Fitting a minibinder to the strands of YigI

The surface our binder covers on YigI, a bacterial medium/long-chain acyl-CoA thioesterase, is made mostly of beta strands, with a few loop residues alongside. It mixes hydrophobic and aromatic side chains with lysines and glutamates.

Target sequence: MKLSLPFLEHIGAELVSLSPEEAVLMIDVRDYHLQHLGYVHGGVISSLADNTGWYAVVANLPEDRTSVTIEIKVNYLKPAERGELVAKGKVLKMGKRVAFAVVEVWQGSELVAYATGTYAVLEFRSS

The starting design, a 64-residue helical minibinder: MSEEKRELFRQAERLFEALEREFPGQPGVESARRIVEYLIGEGYSEAARDLMAELRVARRLLLQ

Computed backbone of the complex, before any changes:
Amino acid sequence: MKLSLPFLEHIGAELVSLSPEEAVLMIDVRDYHLQHLGYVHGGVISSLADNTGWYAVVANLPEDRTSVTIEIKVNYLKPAERGELVAKGKVLKMGKRVAFAVVEVWQGSELVAYATGTYAVLEFRSS
Amino acid sequence: MSEEKRELFRQAERLFEALEREFPGQPGVESARRIVEYLIGEGYSEAARDLMAELRVARRLLLQ
Repeated sequence: MKLSLPFLEHIGAELVSLSPEEAVLMIDVRDYHLQHLGYVHGGVISSLADNTGWYAVVANLPEDRTSVTIEIKVNYLKPAERGELVAKGKVLKMGKRVAFAVVEVWQGSELVAYATGTYAVLEFRSS
Repeated sequence: MSEEKRELFRQAERLFEALEREFPGQPGVESARRIVEYLIGEGYSEAARDLMAELRVARRLLLQ
């Protein structure tokens, strides 16, 4: 299955690595990622976390299945700044119809956020 | 270490022993444990409780 996400490309997110054990995405944060106080906008972090969890789930699916997000819950622990953000997503459990993933968001050695997500497991539909 | 932190660590231990037994080899279990233990150690007690509660709900749903 092809993993092309135009929104992630638009905000400058890159897939660093992908395996059944872990998905890693990164953003090199620019000025347009920042909120009014000069820290990374929470929406950037939540988008990165959501998509990283999605990649982790999809990496554990056969090619005739896909996934969509049901819920993402992000906890912002520390403000993040310009520079590199790295998100690491891992599946906690692949259920029959729902998967649960955990995402860590790092800046350097600092855990700046974490997320939990539930993702629907769907069959591809042919027309 | 405060008695509150000790109690939270005991709750986390029980939860993750169950998750590791029920979902062996799942890398997200170890990540979740690391996050919970970090939250407890840094004094984010409400966040730790919330995450553990969320994991208990997910555990119930995913065993079905």

All structures here are computer models, and the binding outcomes are predicted from them, not measured. Each candidate makes one or more swaps in the parent, the best binder so far, and is compared with it.

Were the binder to change alanine 58 to serine, in its third helix, how would it fare? Prediction: likely worse than the parent. Ala58 rests against the target's Phe100, and a polar hydroxyl probably suits that ring less than a plain methyl does. The candidate has no reliable modeled pose, so its new contacts are unknown.

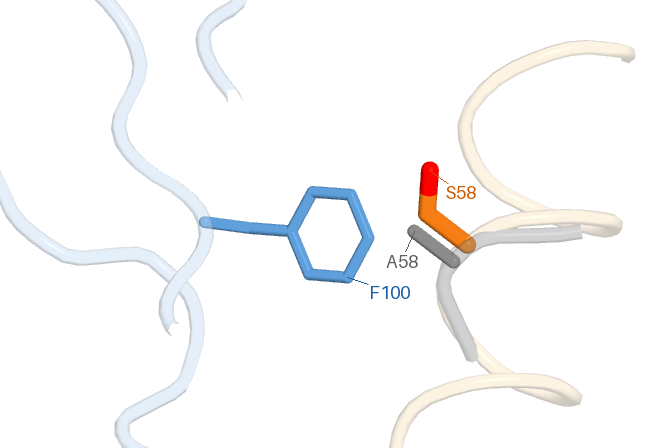
Alanine 58 to serine beside Phe100, with the old side chain gray, the new one orange and target residues blue. The close-ups each come from a single predicted structure, whose polar contacts are dashed; the discussion ignores those that don't recur across predictions.

Does tyrosine 38 to tryptophan, in the second helix, make a stronger binder? Prediction: no, weaker. Tyr38 hydrogen-bonds to the target's Lys78 and packs against its Leu111. Tryptophan gives no dependable pose, perhaps because it is bulkier and lacks the hydroxyl.

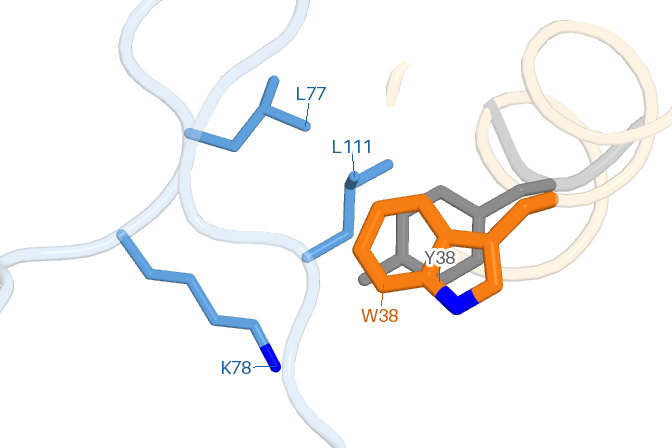
Tyrosine 38 to tryptophan, with the target's Leu77, Lys78 and Leu111.

Do arginine 34 to lysine, aspartate 50 to tryptophan and leucine 62 to methionine, across the second and third helices, leave affinity intact? Prediction: no, it drops sharply. In the parent, Arg34 and Asp50 form salt bridges with the target's Glu104 and Lys73 respectively, while Leu62 lies against its Lys93 and Phe100. Tryptophan cannot keep a salt bridge, but with an uncertain pose and simultaneous swaps, none can be singled out.

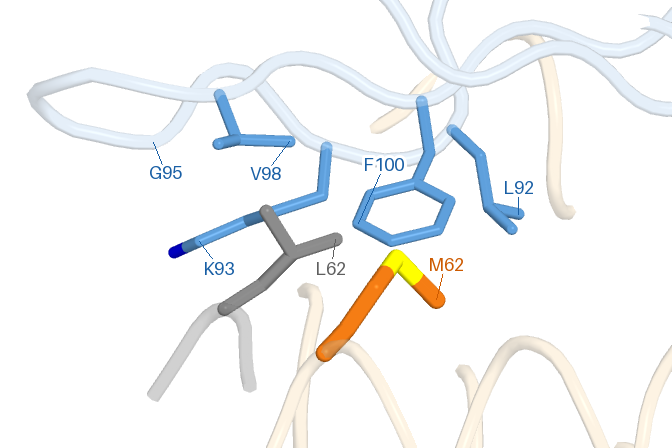
Leucine 62 to methionine, with target residues including Lys93, Val98 and Phe100.

Is glutamate 54 to alanine, in the third helix, tolerated? Prediction: no, affinity is lost. Glu54 packs against the target's Phe100 and Thr116 and hydrogen-bonds to the threonine. The complex becomes uncertain with alanine, which presumably misses that polar grip.

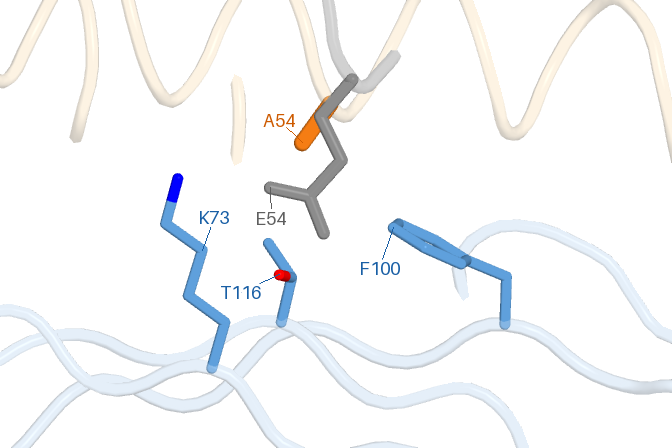
Glutamate 54 to alanine, with the target's Lys73, Phe100 and Thr116.

How would serine 2 to aspartate, in the binder's opening loop, fare? Prediction: likely on par with the parent. Neither residue keeps steady contact with the target, and the starting design remains the parent.

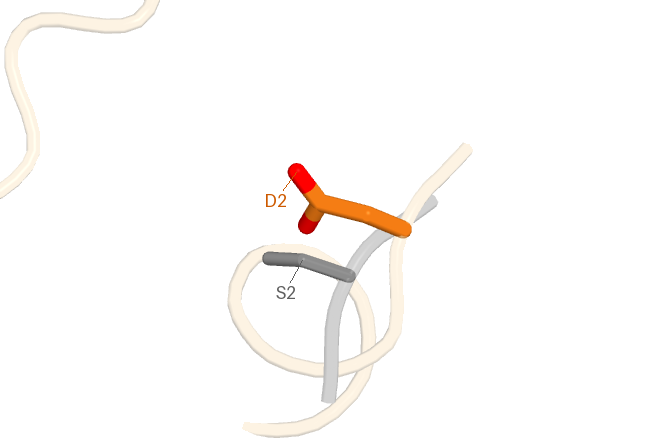
Serine 2 to aspartate, with no target residue close enough to draw.

Do glutamine 26 to asparagine, isoleucine 35 to leucine and glutamate 54 to histidine make a stronger binder? Prediction: no, far weaker. Gln26, in the loop before the second helix, covers the target's Leu92, and Ile35, within that helix, meets the target's Glu104 and Tyr114. These side chains are reshaped and position 54 loses its acid. No convincing pose emerges, and the blame cannot be divided.

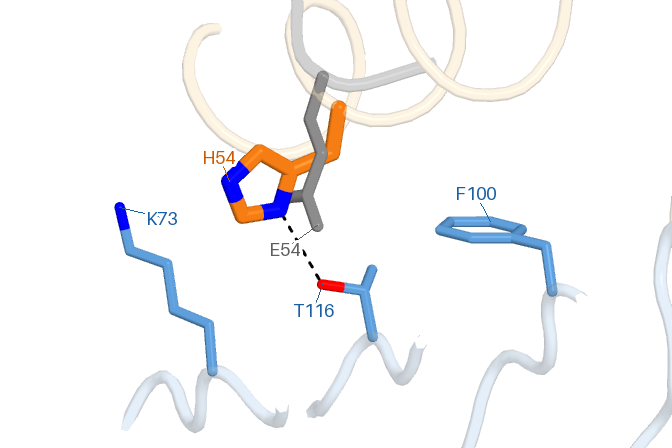
Glutamate 54 to histidine, with the target's Lys73, Phe100 and Thr116.

Does tyrosine 38 to leucine leave affinity intact? Prediction: no, it drops. The pose is unreliable, but leucine's side chain cannot hydrogen-bond to the target's Lys78. Together with tryptophan, this suggests that the site prefers tyrosine's particular pairing of ring and hydroxyl.

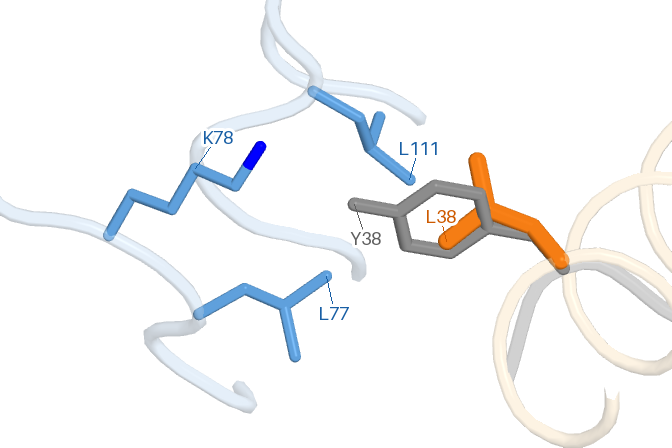
Tyrosine 38 to leucine, with the target's Leu77, Lys78 and Leu111.

Are leucine 39 to valine, in the second helix, and glutamate 54 to aspartate and leucine 61 to isoleucine, in the third, tolerated together? Prediction: yes, and affinity even improves. Val39 keeps leucine's contacts with the target's Leu77 and Tyr114, and position 61 has no steady partner before or after. The shorter Asp54 trades the target's Phe100 and Thr116 for a salt bridge with its Lys73, while the binder's Ala47 gains a backbone hydrogen bond to the target's Tyr114. The new charge pair may help, though no swap is isolated. This candidate becomes the parent.

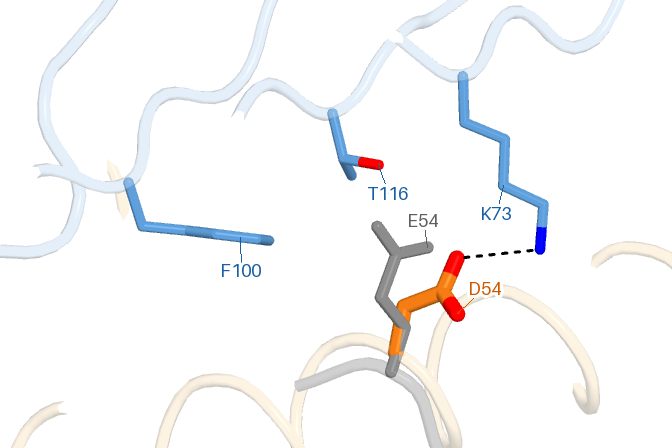
Glutamate 54 to aspartate, with the target's Lys73, Phe100 and Thr116.

Were the third helix to carry aspartate 50 to valine, how would the binder fare? Prediction: likely worse. Valine only brushes the target's Lys73 and Asn75, and the lost salt bridge to Lys73 probably explains the decline.

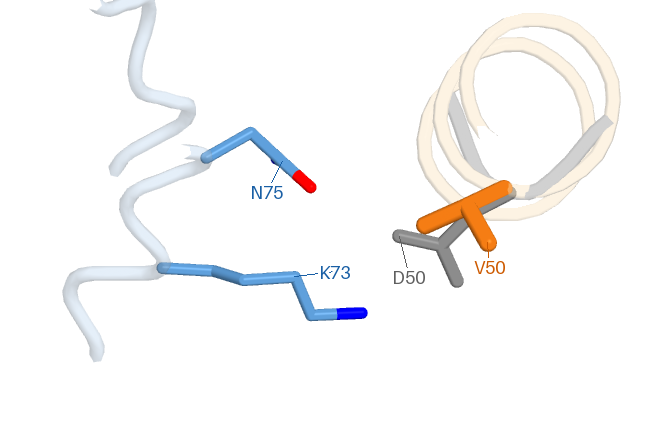
Aspartate 50 to valine, with the target's Lys73 and Asn75.

Does valine 29 to glutamate, early in the second helix, strengthen binding? Prediction: no, it is much weaker. Val29 sits against the target's Leu92. Glutamate yields no trustworthy pose, and a longer, charged side chain seems a poor fit for this hydrophobic contact.

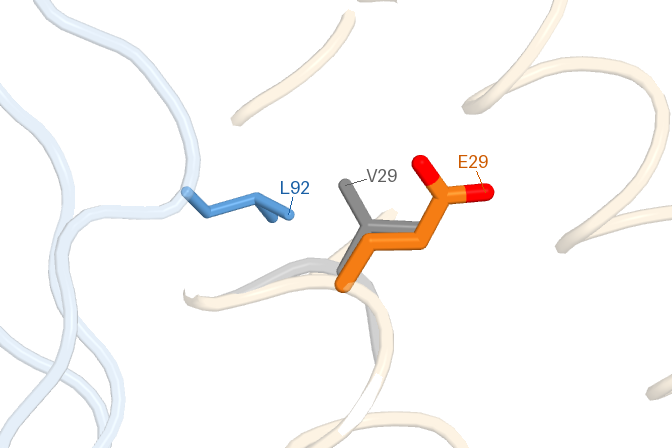
Valine 29 to glutamate, with the target's Leu92.

Does leucine 55 to histidine, in the third helix, preserve affinity? Prediction: no, it falls steeply. Leu55 lies by the target's Phe100. The model cannot place this candidate with confidence, and a flat, polar ring may fit badly where the branched leucine was.

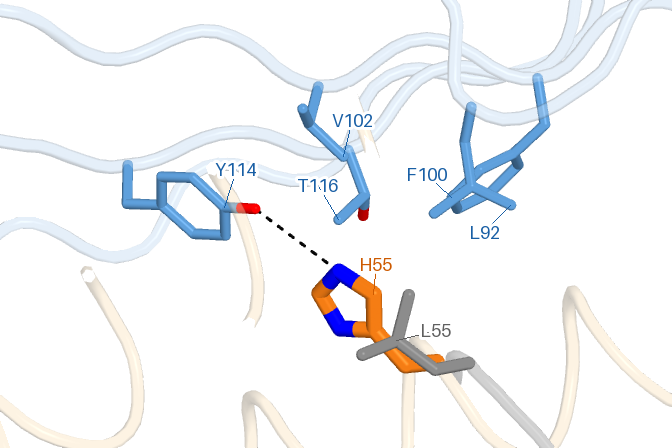
Leucine 55 to histidine, with target residues including Leu92, Phe100 and Val102.

Are glutamine 26 to glutamate, glycine 28 to serine and tyrosine 38 to arginine tolerated? Prediction: no, much affinity is lost. Gly28, near the start of the second helix, makes a backbone-to-backbone hydrogen bond with the target's Val91, a close approach that a side chain could hinder. The other swaps could put charge by the target's Leu92 and a repelling positive group by its Lys78. Without a settled pose, any of these remains possible.

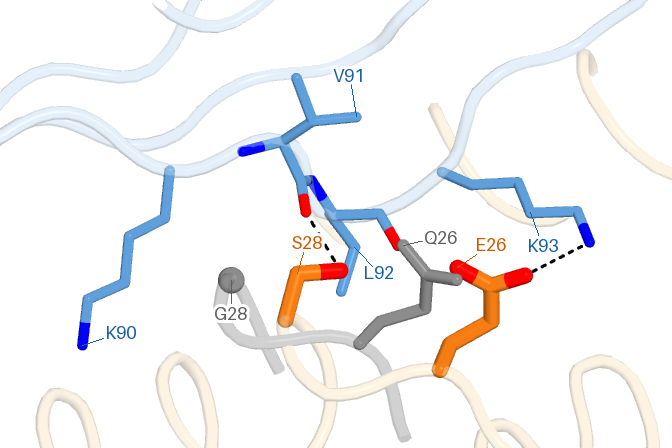
Glycine 28 to serine and glutamine 26 to glutamate, with the target's Lys90, Val91, Leu92 and Lys93.

How would a binder with valine 29 to isoleucine fare? Prediction: likely far worse. Isoleucine keeps the hydrophobic character and adds just one carbon, yet the pose is again uncertain. Taken with glutamate, this suggests there is little spare room against the target's Leu92.

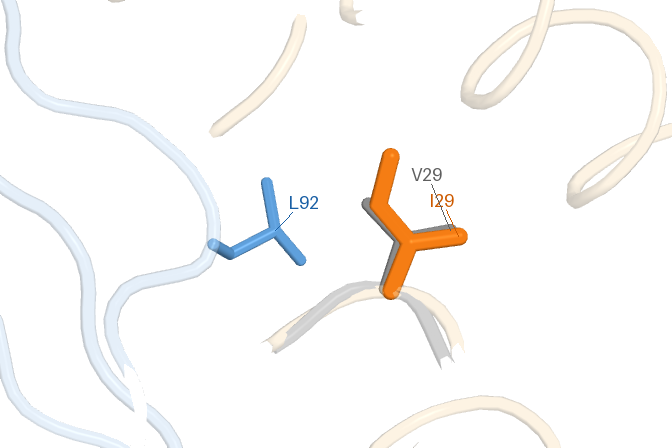
Valine 29 to isoleucine, with the target's Leu92.

Does glutamate 22 to aspartate, in the first helix, give a stronger binder? Prediction: yes, stronger. Neither acid touches the target consistently, so contacts do not explain the gain. The swap is carried into the new parent.

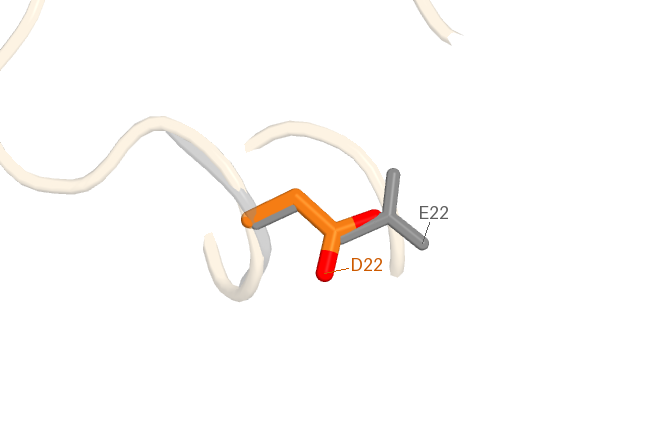
Glutamate 22 to aspartate in the binder, with no target residue near enough to show.

Does leucine 55 to methionine leave affinity intact? Prediction: no, it drops a long way. In this parent, Leu55 only grazes the target's Leu92 and Phe100. Methionine packs against both, and the binder's Asp54 gains a hydrogen bond to the target's Thr116, so the contacts do not account for the loss. As with histidine, leucine's shape may be what is missed.

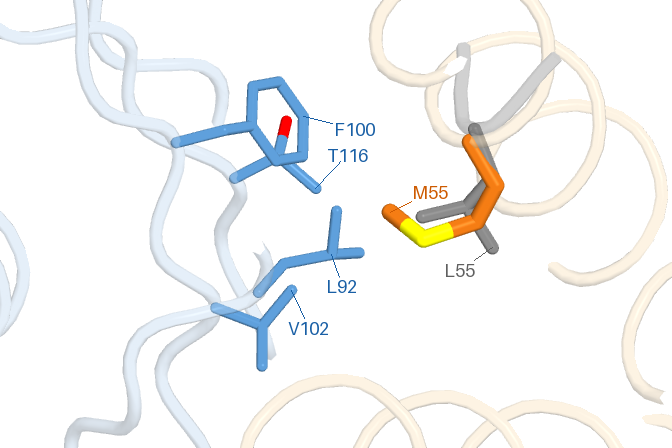
Leucine 55 to methionine, with the target's Leu92, Phe100, Val102 and Thr116.

Are serine 31 to tyrosine, alanine 32 to valine and alanine 47 to tyrosine tolerated? Prediction: no, the loss of affinity is large. In the second helix, Ser31 hydrogen-bonds to the target's Glu104, and Ala32 lightly touches its Leu92 and Val102. Ala47, in the third, makes the backbone bond to the target's Tyr114. Every swap adds bulk, so crowding is a plausible cause, but the pose is unresolved and no single swap can be blamed.

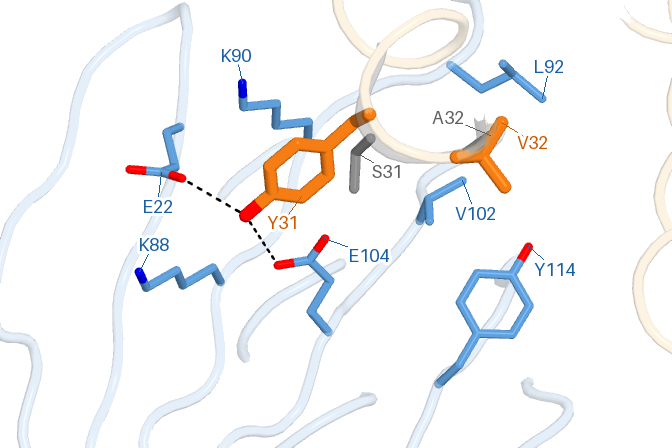
Serine 31 to tyrosine and alanine 32 to valine, with target residues including Leu92, Val102 and Glu104.

Were the binder to change isoleucine 35 to serine, how would it fare? Prediction: likely much worse. No dependable complex results, and a small, polar serine probably cannot fill the space Ile35 occupies against the target's Glu104 and Tyr114.

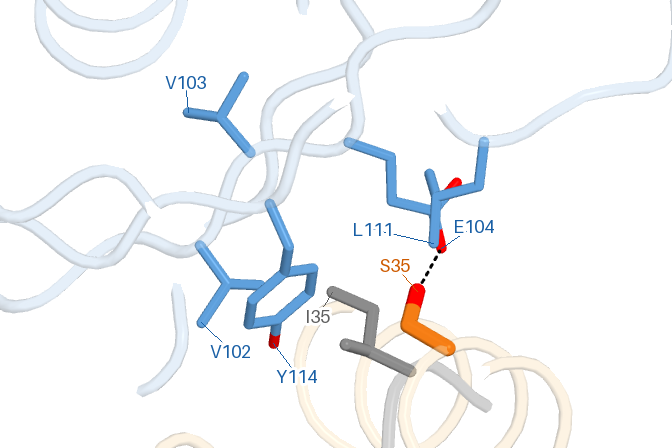
Isoleucine 35 to serine, with target residues including Glu104, Leu111 and Tyr114.

Does leucine 51 to glutamine, in the third helix, make a stronger binder? Prediction: no, far weaker. Leu51 packs against the target's Tyr114. Glutamine leaves the pose in doubt, perhaps because an amide is costly to bury where a hydrocarbon sat.

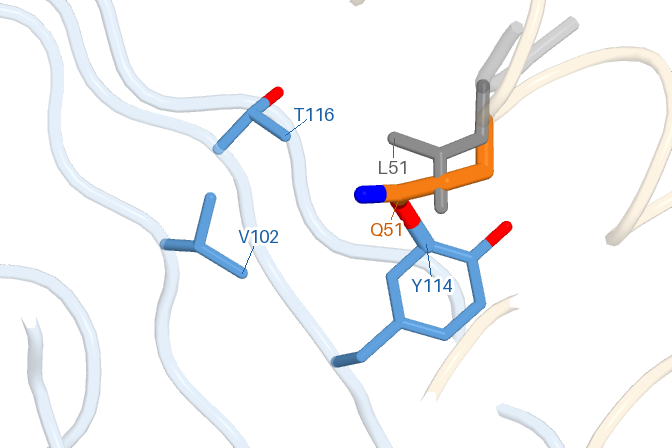
Leucine 51 to glutamine, with the target's Val102, Tyr114 and Thr116.

Does valine 36 to alanine, in the second helix, leave affinity intact? Prediction: it actually increases, and by a lot. Neither residue contacts the target steadily, but other positions change. The binder's Tyr38 moves its hydrogen bond from the target's Lys78 to its Glu110, and the target's Asn75 gains packing from Ala47 and a hydrogen bond from Asp50. The smaller side chain may let the helices settle differently. This swap is kept.

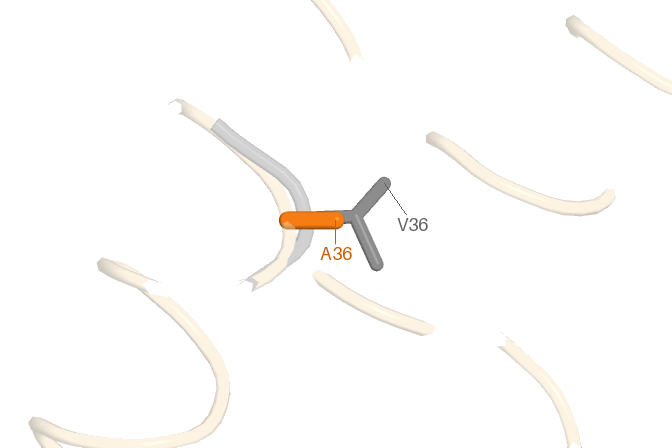
Valine 36 to alanine, with no target residue within drawing range.

That candidate is the best overall, with a confidently modeled interface and far better predicted binding than the start. It carries glutamate 22 to aspartate, valine 36 to alanine, leucine 39 to valine, glutamate 54 to aspartate and leucine 61 to isoleucine.

Final sequence: MSEEKRELFRQAERLFEALERDFPGQPGVESARRIAEYVIGEGYSEAARDLMADLRVARRILLQ

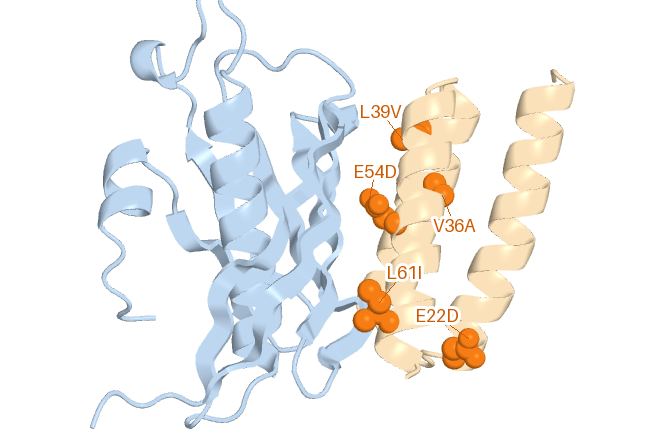
The final complex, with the target pale blue, the binder pale orange and side chains that differ from the start as orange spheres.

What does this surface want? The predictions favor closely fitted hydrophobic side chains: the binder's Val29 and Leu55 on the target's Leu92, Ile35 and Leu51 on its Tyr114, and Ala58 on its Phe100. Gly28 and Ala47 add backbone hydrogen bonds to the target's Val91 and Tyr114, though neither is tested alone.

Around that packing, the predictions favor acids at binder positions 50 and 54, facing the target's Lys73, Asn75 and Thr116, and tyrosine at 38, reaching its Glu110 and Leu111. The final model also keeps Ser31 and Arg34 paired with the target's Glu104. Away from direct contact, the shorter Asp22 and Ala36 are preferred. The predictions argue against removing the interface acids, putting polar groups into the hydrophobic contacts, or using even modestly longer side chains at positions 29 and 55.